The target is a BrnT family toxin from Actinomycetes, or possibly one domain of it. The site of interest is a surface of beta strands, with helices and loops alongside.

Target sequence: MDETYRFDDESYRHLGAAGVGWQSALDVLHARPRLRQHLGGVLRVAAADRDGRWLTVALVEEGDDGYLVVSARDLSDAERATVRRLIGEGGSA

The binder is a nanobody, which starts as: QLQLVESGGGLVQAGGSMRLSCAASRNLDNYVVGWHRQAPGKQRELVAKITRNIINYADSVKGRFTISRDNTKNTVYLQMNSLKVEDTAVYYCAALDVVDVDKYWGQGTQVTVSS

This is the structural model for those sequences.
Amino acid sequence: MDETYRFDDESYRHLGAAGVGWQSALDVLHARPRLRQHLGGVLRVAAADRDGRWLTVALVEEGDDGYLVVSARDLSDAERATVRRLIGEGGSA
Amino acid sequence: QLQLVESGGGLVQAGGSMRLSCAASRNLDNYVVGWHRQAPGKQRELVAKITRNIINYADSVKGRFTISRDNTKNTVYLQMNSLKVEDTAVYYCAALDVVDVDKYWGQGTQVTVSS
């Protein structure tokens, strides 16, 4: 089932403050493979954007299969290594 | 680093109303903010939560309780109407940082509903 992602004015403001463009956030949300964690009504998605930048995007549930983008940030080196291992890209690295 | 202060609790007769406030030390836009309650001898339970304009309620309070926020005051409210004795509990404000999944709790405010 496909998820829908919504951006509001606050989404753009918080992304801008984090130095993450909306396109990079969408790249991560549509990435395959990606790490997807659903915790207490919060969805976190981690992956690389088209330029190879590793990000986590945080979203909150907004009804059936809808998610509002709240913010995003760069992964730390440790987080990047963990995410890469979990999605299989960094298994030998 | 985030501080939450609850206020507005006290004693109220069944059928009455009460409004709780949760004042935050900073903007809550990146937080899931919720009210939880813990009655004596019971587990703490979620009552209501709000993120931006997205609101959820526990079934036991739907139609009686309303959660809202005032962004200019960094404050989240819980309006409690048609109070029942079983609503008696310590009510806690909690905020979950959606990016780092850090959770912050207030100290709680007692609500006592007398018959």

Every structure and outcome here reflects a computer prediction of the interface, and none is measured in a lab. Each trial makes one or two swaps in the binder and is compared with the reference, the best design so far.

Q: What does N30L do in the binder's CDR1 loop?

A: It is computed to be favorable and becomes the reference. The starting nanobody cannot be placed reliably on the target, whereas L30 now rests against target H14 and V70. Leucine probably suits that ring and nonpolar side chain better than polar asparagine does.

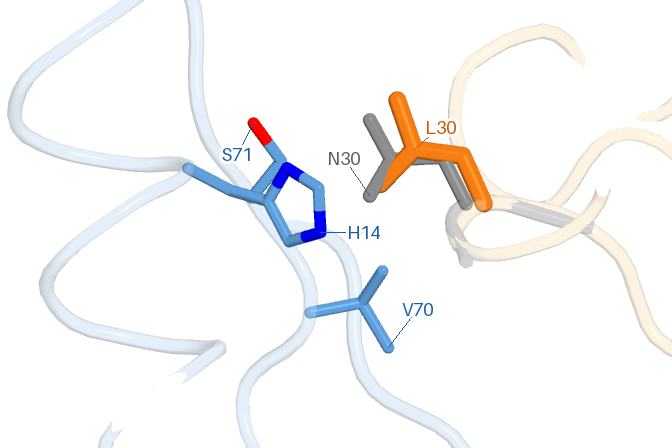
N30L near target H14, V70 and S71, with the old side chain gray, the new one orange and target residues blue. Each close-up shows one of several predicted models, with close polar atoms joined by dashes; the discussion ignores those that don't recur across predictions.

Q: How does D100E+V101L fare in CDR3?

A: The pair is computed to be strongly favorable, and both swaps are kept. E100 retains the salt bridge to target R73. L101 touches target V42 as well as R44, and binder L96 picks up target L39. Extra nonpolar contact may help, though the two swaps cannot be credited separately.

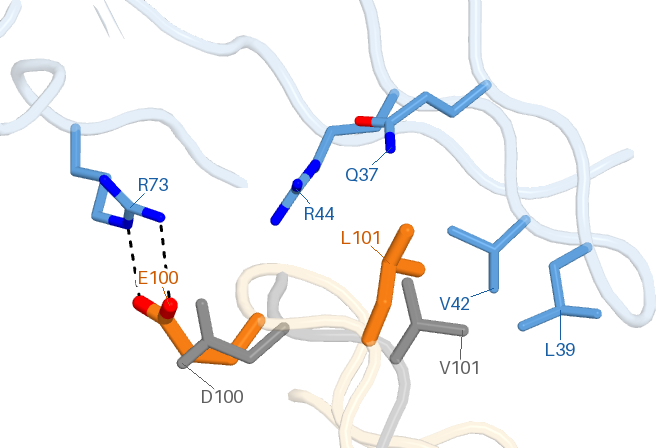
D100E+V101L with target Q37, L39, V42, R44 and R73.

Q: What happens with E100V?

A: This swap is computed to be strongly unfavorable, so E100 stays. Valine has no charge to pair with target R73, and the binder's placement becomes uncertain, suggesting that the salt bridge helps anchor it.

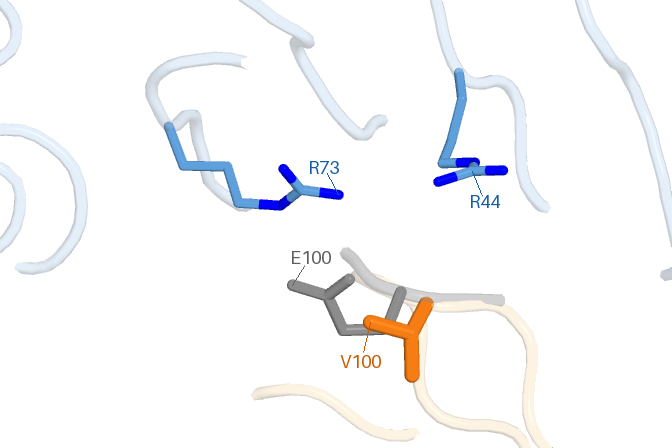
E100V beside target R44 and R73.

Q: And E100W?

A: Tryptophan is computed to be unfavorable and is dropped. It lies against target R73, but that contact apparently cannot replace the attraction between opposite charges.

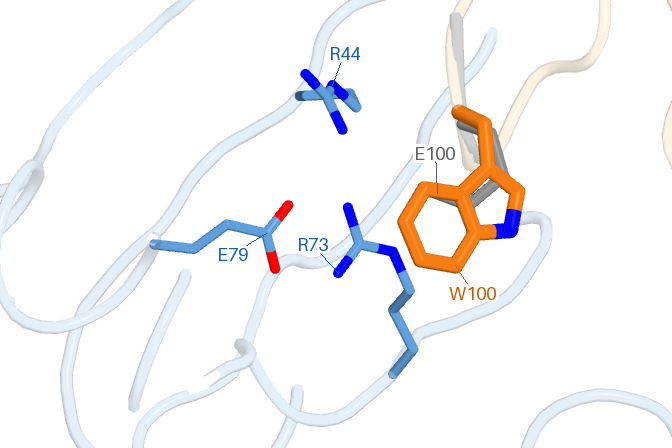
E100W with target R44, R73 and E79.

Q: What comes of I54L+V98L, in CDR2 and CDR3?

A: Together they are computed to be strongly unfavorable, and neither is kept. In the reference, I54 touches target E62, while V98 nestles among target V42, A58, V60 and V70. The variant has no dependable placement. Leucine might crowd the space around position 98, but either swap could be responsible.

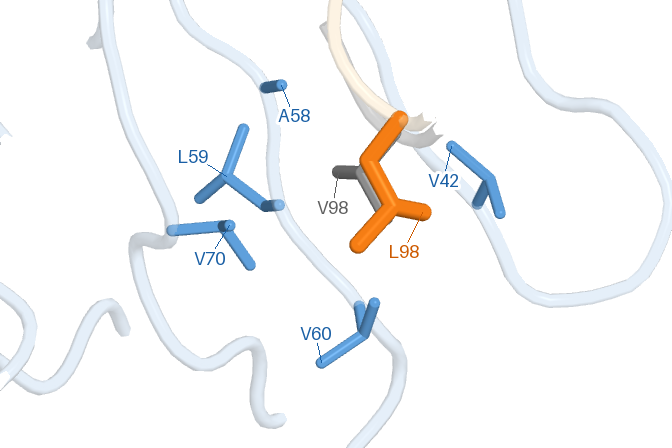
V98L among target V42, A58, V60 and V70.

Q: What does I54R do?

A: It is computed to be about neutral, so the reference keeps I54. Arginine still lies against target E62 and adds a hydrogen bond to its backbone. Binder D29 and N53 also gain contact with target H14 and L68, respectively. The contacts do not explain why these additions bring no benefit.

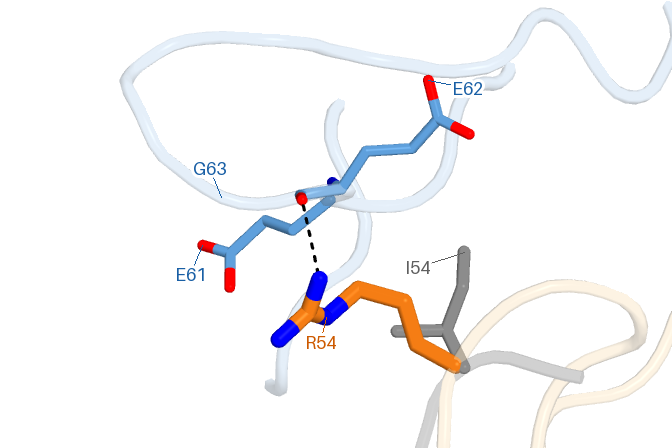
I54R near target E61, E62 and G63.

Q: How about V99S in CDR3?

A: Serine is computed to be unfavorable and is set aside. The backbone hydrogen bond to target R44 survives, but the packing against target R73 goes, and binder V98 loses target V60. A small polar side chain probably covers too little of this surface.

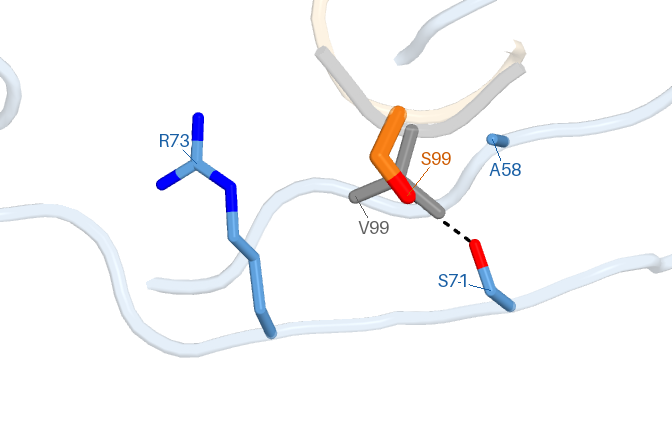
V99S with target A58, S71 and R73.

Q: What is the effect of K49N+L101D, in CDR2 and CDR3?

A: The combination is computed to be unfavorable, and the reference stands. Position 49 only grazes the target either way. D101 trades packing against target V42 and R44 for a salt bridge to R44, and the binder shifts. Its V32 and T51 gain contact with target V42 and G41, respectively, but its L30 leaves target H14, and its R52 loses both target E10 and a salt bridge to target D8. Those losses may outweigh the gains.

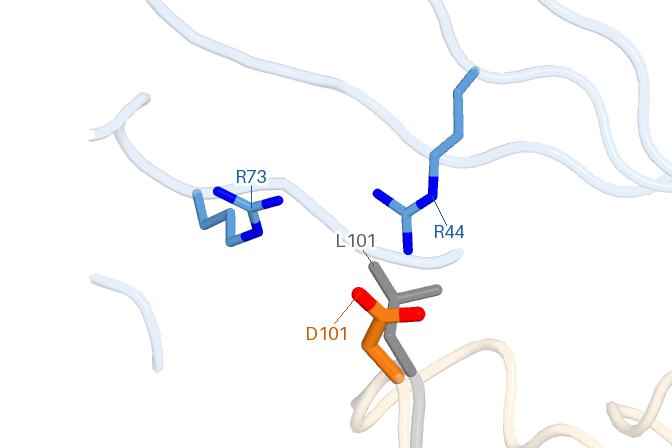
L101D near target R44 and R73, with the old binder laid onto the new pose.

Q: Where does V99L lead?

A: It is computed to be favorable and joins the reference. L99 spreads across target S71, A72 and R73, and its backbone now hydrogen bonds to R73 as well as R44. Binder I54 gains target L68, though binder V98 loses target V60. The longer nonpolar side chain seems to fill this spot better than valine.

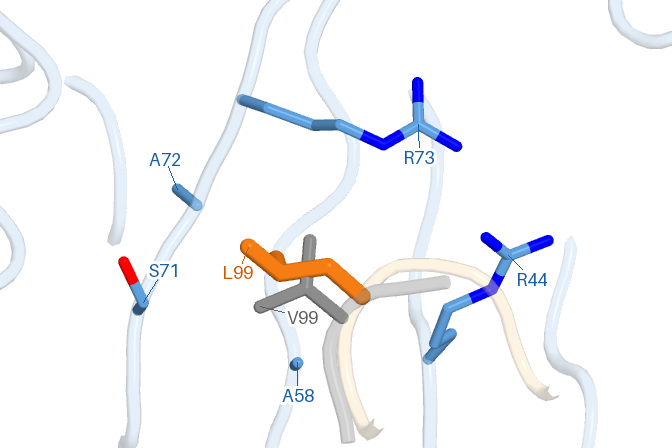
V99L with target R44, S71, A72 and R73.

Q: What about V32I+D102G, in CDR1 and CDR3?

A: This pair is computed to be unfavorable and is not kept. I32 presses against target G41, V42 and V60, a region valine only brushes, while position 102 makes no lasting contact in either form. Binder N53 gains target E62 and L68, but binder I54 loses L68, and binder L99 loses its hydrogen bond and packing with target R73. A closer fit in one place may be disturbing another.

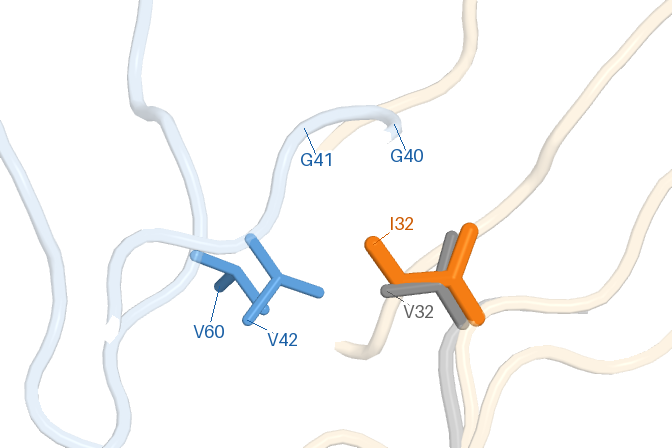
V32I beside target G40, G41, V42 and V60.

Q: How does D29N fare in CDR1?

A: The swap is computed to be unfavorable, so D29 remains. Asparagine removes a negative charge close to target E10, and binder R52 gains a hydrogen bond to target S11. Yet N29 only skims target H14 and V70, whereas D29 sits against H14. Loosening that contact may be the cost.

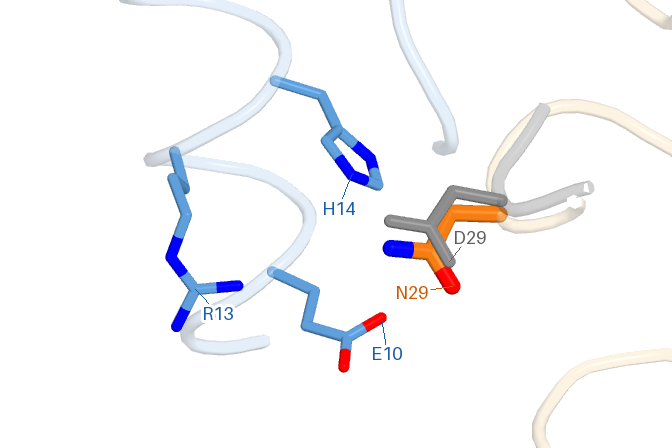
D29N near target E10, R13 and H14.

Q: What do two aromatic rings, L30F+L99Y, do?

A: They are computed to be strongly unfavorable, and both leucines stay. F30 keeps target H14 and adds V70. Y99 reaches target T56 and A58 and hydrogen bonds to S71 and the A72 backbone, but loses its own backbone bond to target R73. That loss may matter, although this trial cannot separate the swaps.

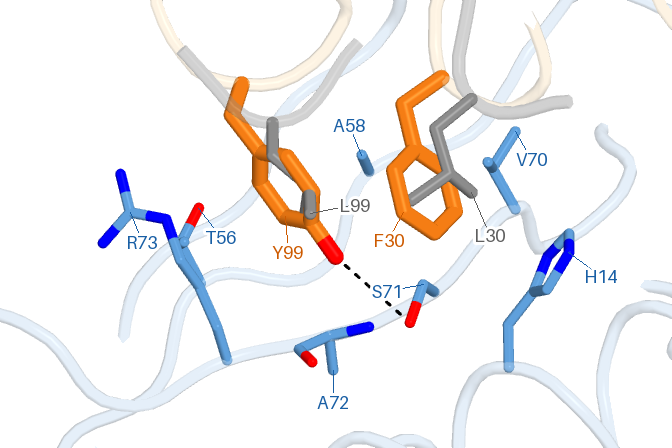
L30F+L99Y with target H14, T56, A58, V70, S71, A72 and R73.

Q: What does L101D do alone?

A: By itself it is computed to be unfavorable, and L101 is retained. Leucine lies against target Q37, L39, V42 and R44, while aspartate offers just a salt bridge to R44. The backbone hydrogen bonding to target R44 also moves from binder L99 to binder D97 and V98. Despite the nearby positive charge, this position appears to prefer nonpolar packing.

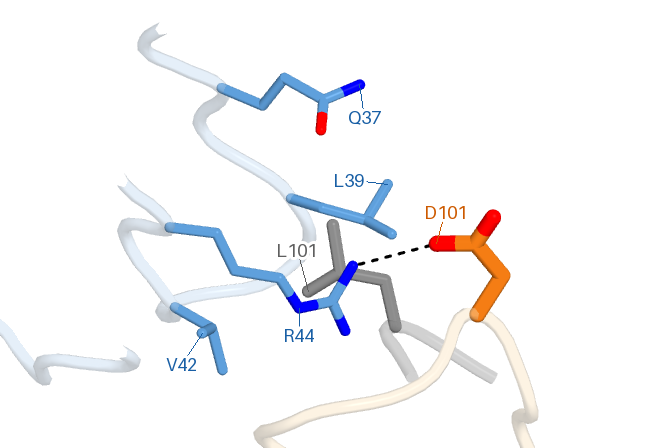
L101D among target Q37, L39, V42 and R44.

Q: What happens with T51V in CDR2?

A: Valine is computed to be favorable and enters the reference. Both side chains touch target V60, so no new contact explains the gain. They have similar shapes, and replacing a hydroxyl with a methyl plausibly suits this nonpolar neighbor.

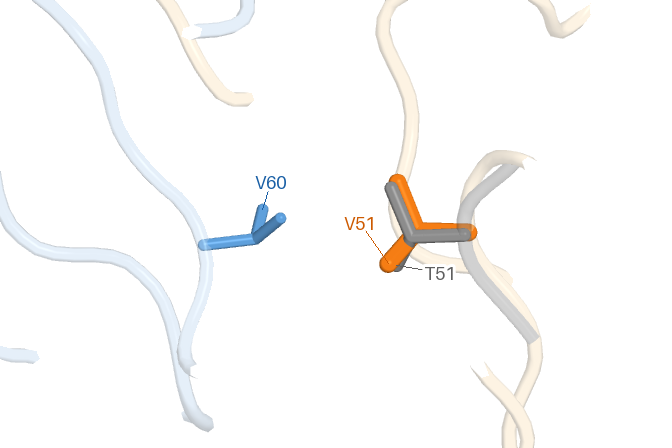
T51V beside target V60.

Q: How does L30Q compare?

A: It is computed to be unfavorable, leaving L30 in place. Glutamine keeps target H14, adds V70 and S71, and hydrogen bonds to S71. Meanwhile binder L99 gains target A58 but loses its packing and backbone bond with target R73. The new polar contact may come at the expense of a more useful one.

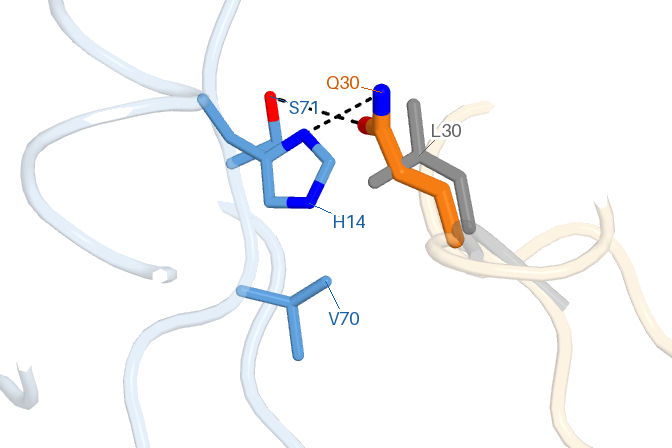
L30Q with target H14, V70 and S71.

Q: What follows from V51W+V98W?

A: The double swap is computed to be strongly unfavorable and is discarded. In the reference, V51 meets target V60, and V98 meets target V42, A58 and V70. With two tryptophans, no reliable pose emerges. One or both rings are probably too bulky.

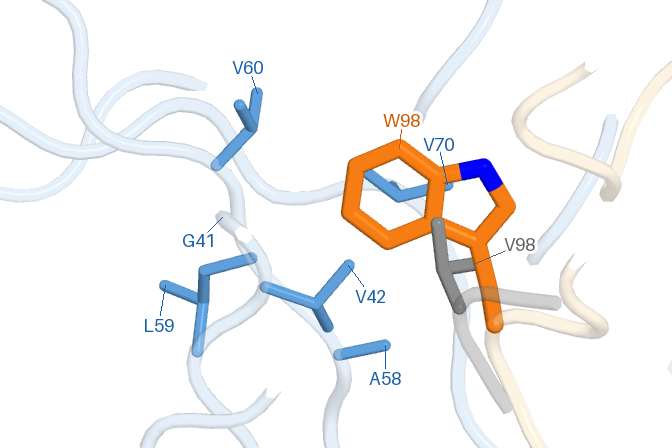
V98W among target V42, A58, V60 and V70.

Q: What does D29L change?

A: The result is computed to be roughly neutral, and D29 is kept. Leucine holds on to target H14, shedding both a salt bridge to target R13 and a repulsion from target E10. Binder R52 gains a salt bridge to E10. Taken with D29N, this suggests that contact with H14 matters more here than charge.

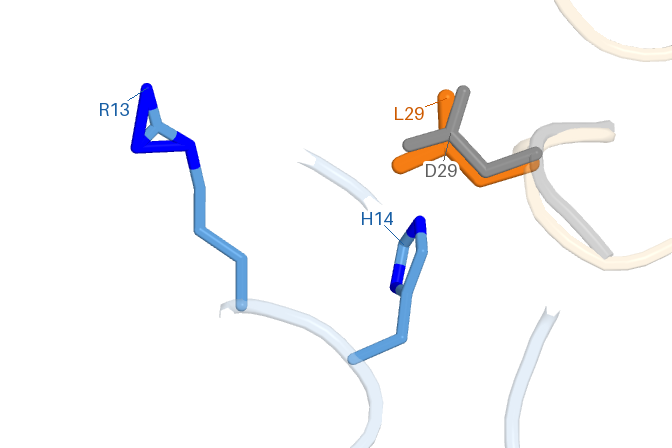
D29L near target R13 and H14.

Q: And L99Y on its own?

A: Tyrosine is computed to be strongly unfavorable even without L30F, so L99 stays. It adds contact with target A58 and hydrogen bonds to target S71 and the A72 backbone, but again loses the backbone bond to target R73. Binder D29 and L101 also stop packing against target H14 and R44, respectively. The large ring may make its own contacts by displacing others.

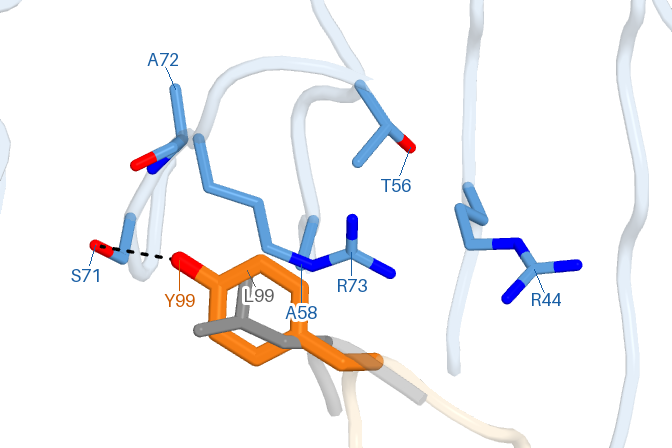
L99Y with target R44, A58, S71, A72 and R73.

The best design overall carries N30L+T51V+V99L+D100E+V101L. It is computed to be strongly favorable relative to the start, and its interface is predicted with confidence.

Final sequence: QLQLVESGGGLVQAGGSMRLSCAASRNLDLYVVGWHRQAPGKQRELVAKIVRNIINYADSVKGRFTISRDNTKNTVYLQMNSLKVEDTAVYYCAALDVLELDKYWGQGTQVTVSS

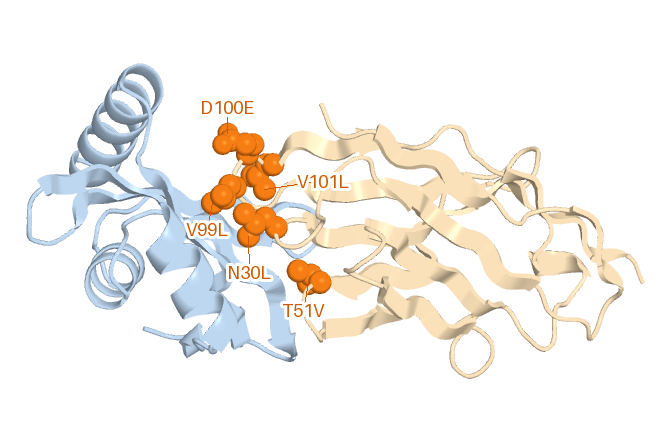
The whole final complex, with the target pale blue, the binder pale orange and side chains that differ from the start as orange spheres.

For this target, the predictions favor a CDR3 that lays moderately sized nonpolar side chains across the strands. Binder L96 covers target L39, G40 and V42; binder V98 fits among target V42, A58 and V70; and binder L101 rests on target Q37, V42 and R44. Position 99 does best with leucine, which lies along target S71 to R73 while its backbone bonds to target R44 and R73. Position 100 favors a negative charge, here glutamate, facing target R73.

Around that core, the predictions favor leucine at binder position 30 and valine at 51, against target H14 and V60, respectively, and a residue at 29 that stays against H14. Binder R52 pairs with target D8, while position 54 accepts isoleucine or arginine beside target E62.

The predictions argue against removing the charge at binder position 100, adding one with aspartate at 101, using serine or tyrosine at 99, putting a polar amide at 30, or placing tryptophans at 51 and 98 together. Extra contacts tend not to pay off when they cost the backbone bond between binder position 99 and target R73.